The target is large ribosomal subunit protein uL29 from Granulicella.

Target sequence: MELEKIRSLSEEELKGEEAKAAEQLFRIRFAKSLGKQEGVSKIRSLKLDIARFKTIARERQLATAKAGKE

Starting nanobody, numbered sequentially along its chain: QVQLVESGGGLVQPGGSLRLSCAASGSTYISLMRGWYRQAPGKQRELVAHITESGSTNYADSVKGRFTISRDNAKNTVYLQMNSLKPEDTAVYYCNEMSVDVSDDSDDDGELYESWGQGTQVTVSS

Predicted complex (target, then binder):
Amino acid sequence: MELEKIRSLSEEELKGEEAKAAEQLFRIRFAKSLGKQEGVSKIRSLKLDIARFKTIARERQLATAKAGKE
Amino acid sequence: QVQLVESGGGLVQPGGSLRLSCAASGSTYISLMRGWYRQAPGKQRELVAHITESGSTNYADSVKGRFTISRDNAKNTVYLQMNSLKPEDTAVYYCNEMSVDVSDDSDDDGELYESWGQGTQVTVSS
């Protein structure tokens, strides 16, 4: 997912996208454990997407805590 | 596995300037956010500034207009330029990194790894 798109997501959308990516990652790893290599090339991008969702959520939390009650 | 090394701290008079550096080494993890925190004795560690992978910055209100965070990606180094220093800025300054291991042979789901430096003392005293 493009970083600009991720930055446009609401907090609820970020959680939803994280959950979707984690489910896809689980399915790829489960199939891999059964000897199927479909989608293994997506593991890197899925992990990076999940980390970016978490980072942008953390960035917003830090900005909100800093800005709320100045 | 990221190692962070701070430098540039010291003793300075009020109104003075210091530049802190934080070099990162020893990891293939992708860096997502770098920052500076500080902790004065008996107080909680607080965010001073951060810079994201896109270059967006954020500052604590107490340092806005006086401090500037920047990075040099070629050197894996983040800087904090501190101007117009006040006694209230006296603290140990820690650099911080949030990163991710994207290898396909690990079982994590893009967990953020948080790394801290050992800290550098900044003392602002007349």

Every structure and binding effect described here is a computational prediction, not a measurement.

Problem: The starting nanobody is the first template. What follows from changing methionine 33 to asparagine (CDR1) and serine 106 to threonine (CDR3)?

Solution: Predicted affinity rises, and this mutant becomes the template. Met33 only grazed the target, whereas Asn33 hydrogen-bonds to target Glu59. Thr106 keeps serine's bonds to target Arg29 and Lys47. Some contacts disappear elsewhere, and neither substitution can be credited alone.

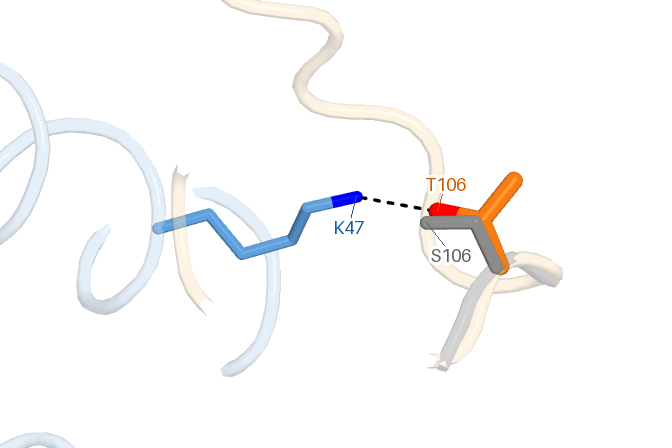
Serine 106 to threonine beside target Lys47, with the old side chain gray, the new one orange and the target blue. Here and below, any dashes link polar atoms that lie close in one sampled model; the text goes by what most predictions agree on, which may be fewer bonds.

Problem: How does the template respond to asparagine 33 to methionine with serine 103 to aspartate (CDR3)?

Solution: Predicted affinity falls sharply. Met33 trades the hydrogen bond with target Glu59 for packing against target Thr55, and the nanobody's Ser54 loses target Arg7. Asp103 keeps its backbone bond to target Lys47, so any cost there is unexplained.

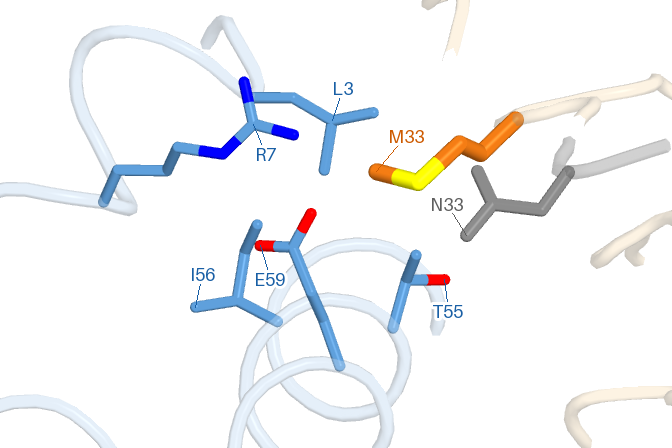
Asparagine 33 to methionine near target Thr55 and Glu59.

Problem: What comes of valine 102 to alanine and aspartate 109 to proline, both in CDR3?

Solution: A much weaker binder is expected. The smaller Ala102 retains target Arg44 but no longer reaches Leu48. Proline, lacking both charge and a backbone NH, gives up the salt bridge to target Arg29 and the backbone bond to Lys54.

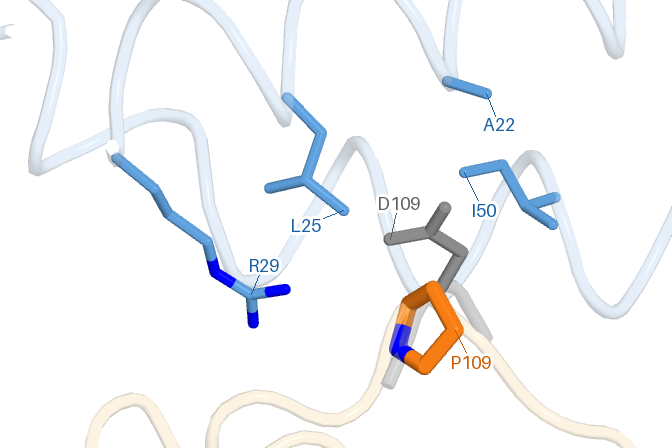
Aspartate 109 to proline near target Leu25 and Arg29.

Problem: What if asparagine 33 to methionine accompanies serine 54 to aspartate and asparagine 58 to aspartate, both in CDR2?

Solution: This mutant is expected to bind more strongly and becomes the template. Asp54 turns a hydrogen bond with target Arg7 into a salt bridge, and Asp58, at a previously idle position, pairs with target Lys66. Met33 packs against target Thr55 and Glu59. Matching acids to basic residues plausibly helps, and Met33's presence here casts suspicion on Asp103 in the earlier drop.

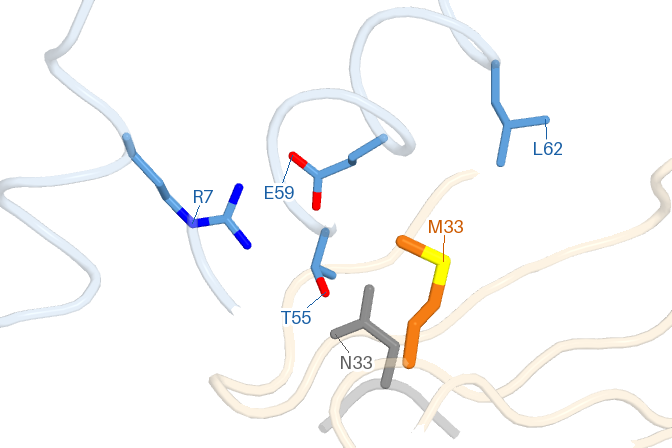
Asparagine 33 to methionine amid target Thr55, Glu59 and Leu62.

Problem: How do isoleucine 30 to arginine (CDR1), aspartate 107 to serine and leucine 112 to proline (both CDR3) fare?

Solution: Predicted affinity falls. Arg30 still lies against target Leu48 but brings positive charge near target Arg52. Ser107 loses the backbone bond to target Arg29. Pro112 preserves packing on target Ala51 and Lys54, though it may constrain the loop.

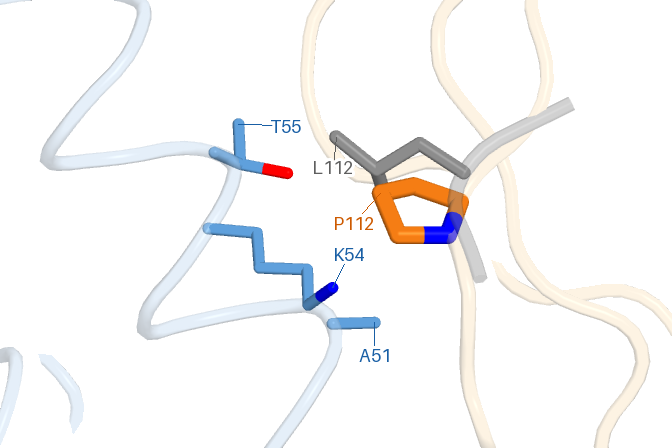
Leucine 112 to proline beside target Ala51 and Lys54.

Problem: What do glycine 110 to arginine and glutamate 111 to aspartate do in CDR3?

Solution: Predicted affinity holds about steady, and the template stays. Both original residues only brushed the target. Arg110 finds no stable partner, while Asp111 settles against target Ile50 and Lys54, perhaps offsetting Thr106's lost hydrogen bonds.

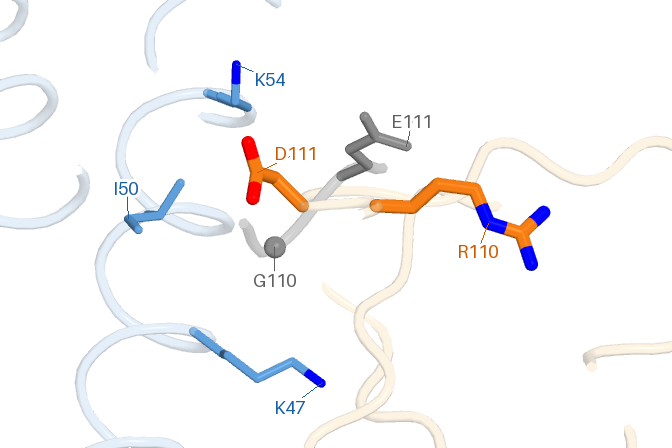
Glycine 110 to arginine and glutamate 111 to aspartate near target Lys47, Ile50 and Lys54.

Problem: What results from aspartate 54 to phenylalanine, aspartate 101 to serine (CDR3) and leucine 112 to aspartate?

Solution: Predicted affinity drops steeply, with no reliable placement of the nanobody. Phenylalanine cannot form a salt bridge with target Arg7, and aspartate is a poor replacement for leucine against target Ala51. These explanations are inferences, and the fate of residue 101's backbone bond to target Lys47 is unknown.

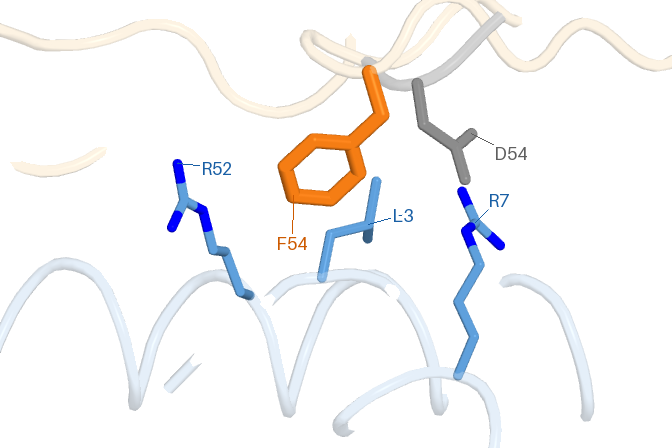
Aspartate 54 to phenylalanine near target Leu3, Arg7 and Arg52.

Problem: What is the effect of threonine 52 to leucine (CDR2) with threonine 106 to tryptophan?

Solution: The mutant is expected to be a weaker binder. Leu52 touches target Glu59 but has no hydroxyl to bond with it, and Met33 loses its packing. Bulky Trp106 forfeits the hydrogen bonds to target Arg29 and Lys47.

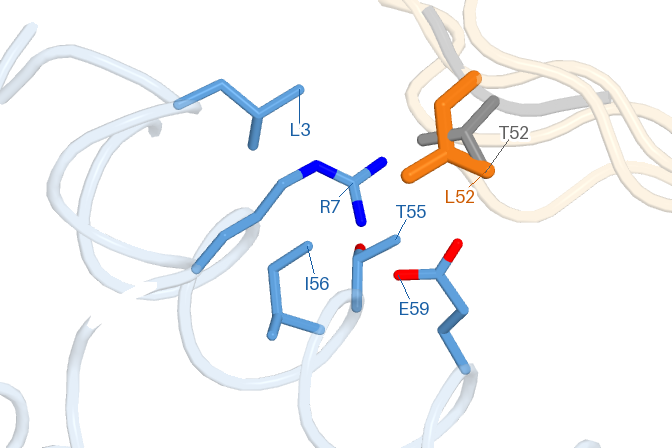
Threonine 52 to leucine near target Thr55 and Glu59.

Problem: How does aspartate 54 to tyrosine combine with leucine 112 to phenylalanine?

Solution: Far weaker binding is predicted, and the complex cannot be modelled with confidence. Tyrosine removes the charge that paired with target Arg7, while phenylalanine may be too large for leucine's place against target Ala51 and Lys54.

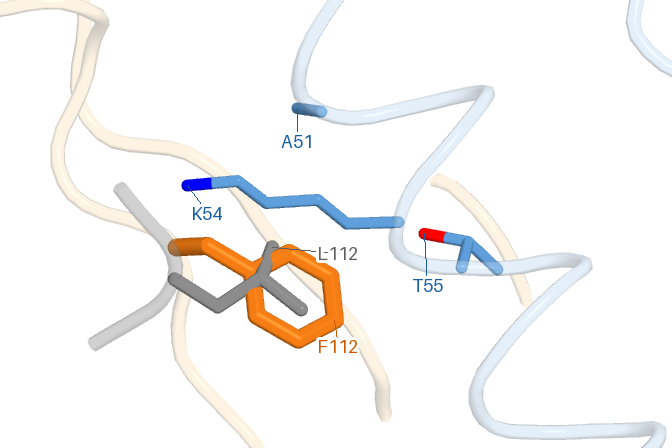
Leucine 112 to phenylalanine near target Ala51, Lys54 and Thr55.

Problem: What happens with isoleucine 30 to glutamate and aspartate 109 to tyrosine?

Solution: Predicted affinity scarcely moves, so the template is retained. Glu30 largely lets go of target Leu48. Tyr109 loses the salt bridge to target Arg29 but spreads over target Ala22, Leu25 and Phe26, a nonpolar patch that may compensate.

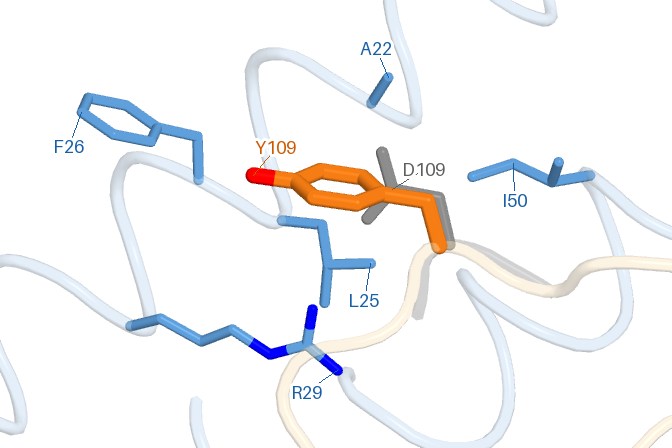
Aspartate 109 to tyrosine beside target Ala22, Leu25, Phe26 and Arg29.

Problem: What about methionine 98 to leucine and aspartate 108 to serine, both in CDR3?

Solution: Predicted affinity rises, making this the template. Leu98 packs against target Arg58 as methionine did. Ser108 replaces a salt bridge to target Lys47 with side-chain and backbone hydrogen bonds, and Thr106 gains a backbone bond to that lysine as Asp101 loses one. The loop may fit better, although the substitutions' contributions cannot be separated.

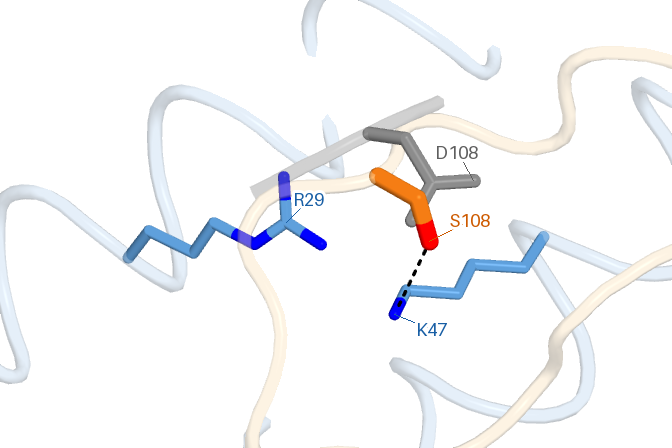
Aspartate 108 to serine beside target Arg29 and Lys47.

Problem: Where do threonine 52 to lysine and valine 102 to glutamate lead?

Solution: A far weaker binder is expected. Lys52 forms a salt bridge with target Glu59 but sits near the like-charged target Arg7. Glu102 pairs with target Arg44 while abandoning valine's packing on Arg44, Lys47 and Leu48. The new salt bridges apparently cannot repay these costs.

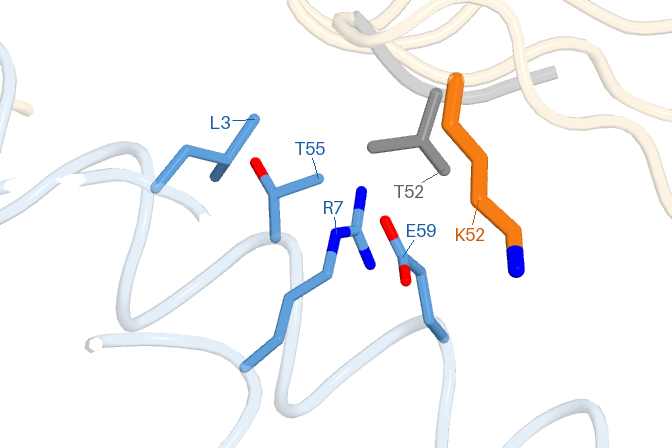
Threonine 52 to lysine near target Arg7 and Glu59.

Problem: How do glutamate 53 to tryptophan (CDR2), valine 102 to glutamine and serine 108 to glutamine perform?

Solution: Predicted affinity falls. Trp53 extends its packing to target Thr55 and Ile56 but sacrifices the salt bridge to Arg52. Gln102 makes only glancing contact, and Gln108 loses both bonds to target Lys47.

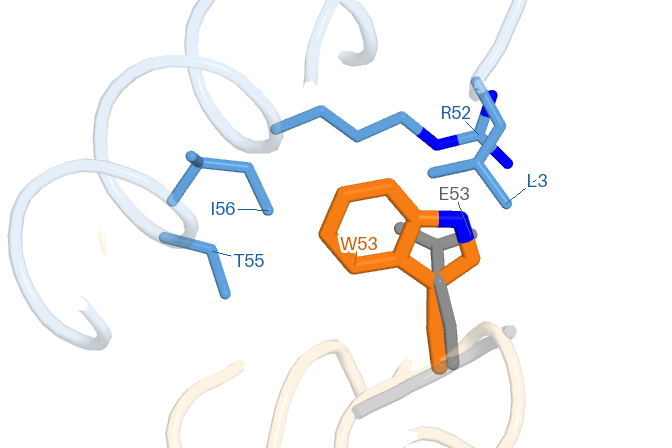
Glutamate 53 to tryptophan amid target Leu3, Arg52, Thr55 and Ile56.

Problem: What follows from arginine 34 to glutamine (CDR1) and tyrosine 59 to glycine (CDR2)?

Solution: Predicted affinity is essentially unchanged, as is the template. Neither residue at 34 engages the target steadily, and position 59 bonds to target Lys66 through its backbone, which glycine preserves.

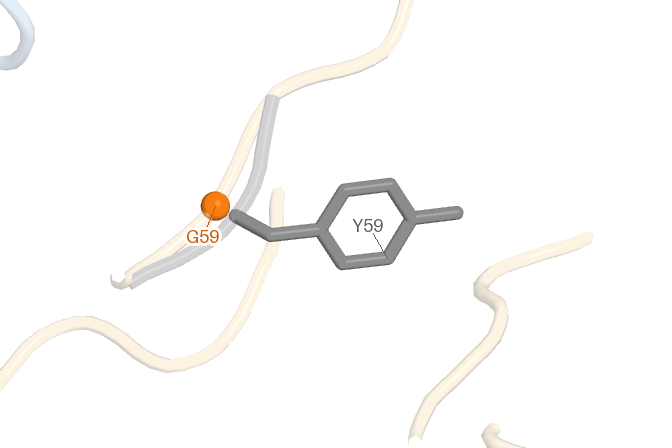
Tyrosine 59 to glycine, with no target residue close enough to draw.

Problem: What is the result of leucine 32 to tyrosine (CDR1) with threonine 52 to isoleucine?

Solution: Predicted affinity plunges, and no trustworthy binding arrangement emerges. Tyrosine may crowd leucine's spot against target Ala51 and Thr55, and isoleucine cannot supply threonine's hydrogen bond to target Glu59.

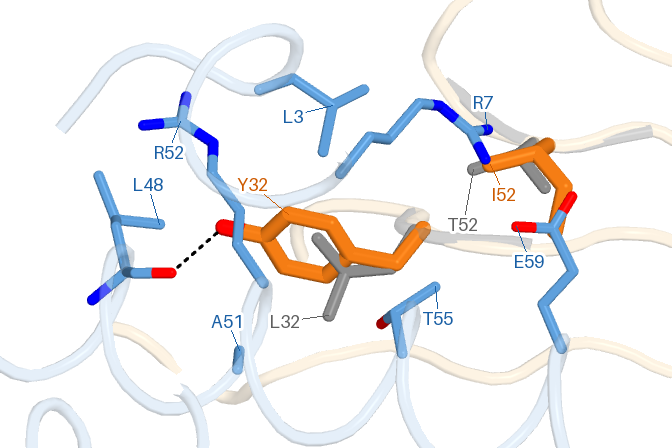
Leucine 32 to tyrosine and threonine 52 to isoleucine near target Ala51, Thr55 and Glu59.

Problem: How does a mutant with leucine 98 to alanine and serine 108 to tyrosine compare?

Solution: It is expected to bind more weakly. Short Ala98 hardly reaches target Arg58, and Tyr108 keeps the backbone bond to target Arg29 but loses those to Lys47.

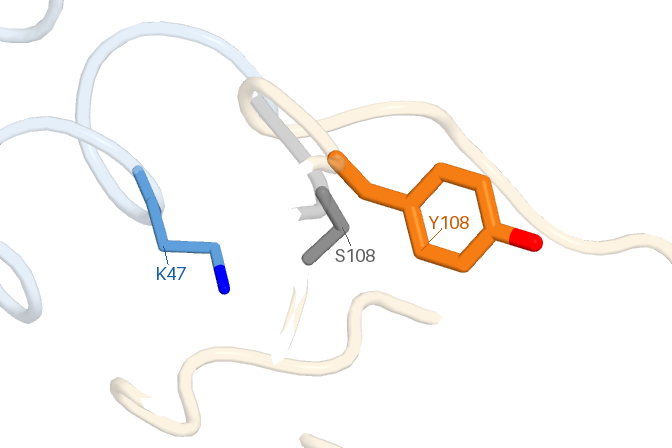
Serine 108 to tyrosine beside target Lys47.

Problem: What does serine 108 to aspartate do alongside leucine 112 to phenylalanine?

Solution: Predicted affinity falls a long way. Asp108 restores the salt bridge to target Lys47 in place of serine's hydrogen bonds. Phe112 adds contact with target Thr55, so the contacts alone explain little. Since earlier templates carried Asp108 and both Phe112 mutants fare badly, the ring is the likelier cause.

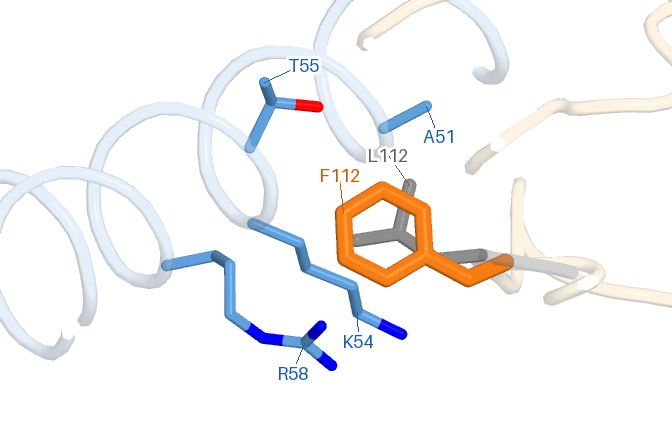
Leucine 112 to phenylalanine near target Ala51, Lys54, Thr55 and Arg58.

The best design is the template carrying Asp54, Asp58, Leu98, Thr106 and Ser108, with Met33 restored. Its modelled interface is confident, and it is expected to be a much stronger binder than the starting nanobody.

Final sequence: QVQLVESGGGLVQPGGSLRLSCAASGSTYISLMRGWYRQAPGKQRELVAHITEDGSTDYADSVKGRFTISRDNAKNTVYLQMNSLKPEDTAVYYCNELSVDVSDDTDSDGELYESWGQGTQVTVSS

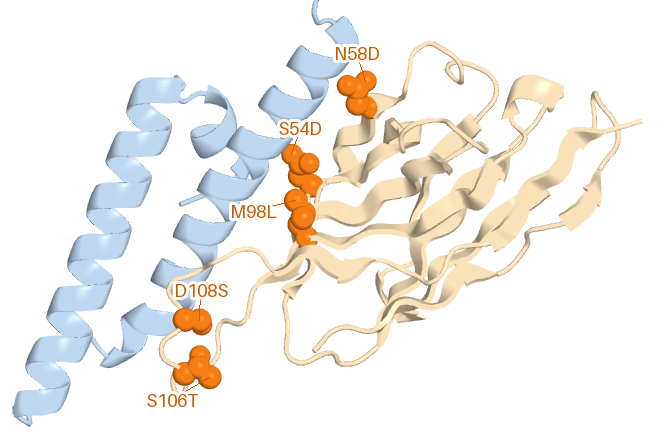
The final complex, with the target pale blue, the nanobody pale orange and side chains that differ from the start as orange spheres.

Against this helical, largely basic surface, the predictions favor acids at nanobody positions 53, 54 and 58, facing target Arg52, Arg7 and Lys66. They favor medium-sized aliphatic side chains at 32 and 112 against target Ala51, at 98 against Arg58, and at 102 against Arg44, Lys47 and Leu48. Small hydroxyl-bearing residues suit nanobody position 52, beside target Glu59, and positions 106 and 108, around target Arg29 and Lys47. Nanobody positions 34, 59, 110 and 111 appear tolerant, and 109 accepts aspartate or tyrosine.

The predictions disfavor aromatic rings at nanobody positions 32, 54, 106, 108 and 112, prolines at 109 and 112, positive charges near target Arg7 or Arg52, and trading Val102's packing for a salt bridge. Because every mutant combines substitutions, each single-position preference remains an inference.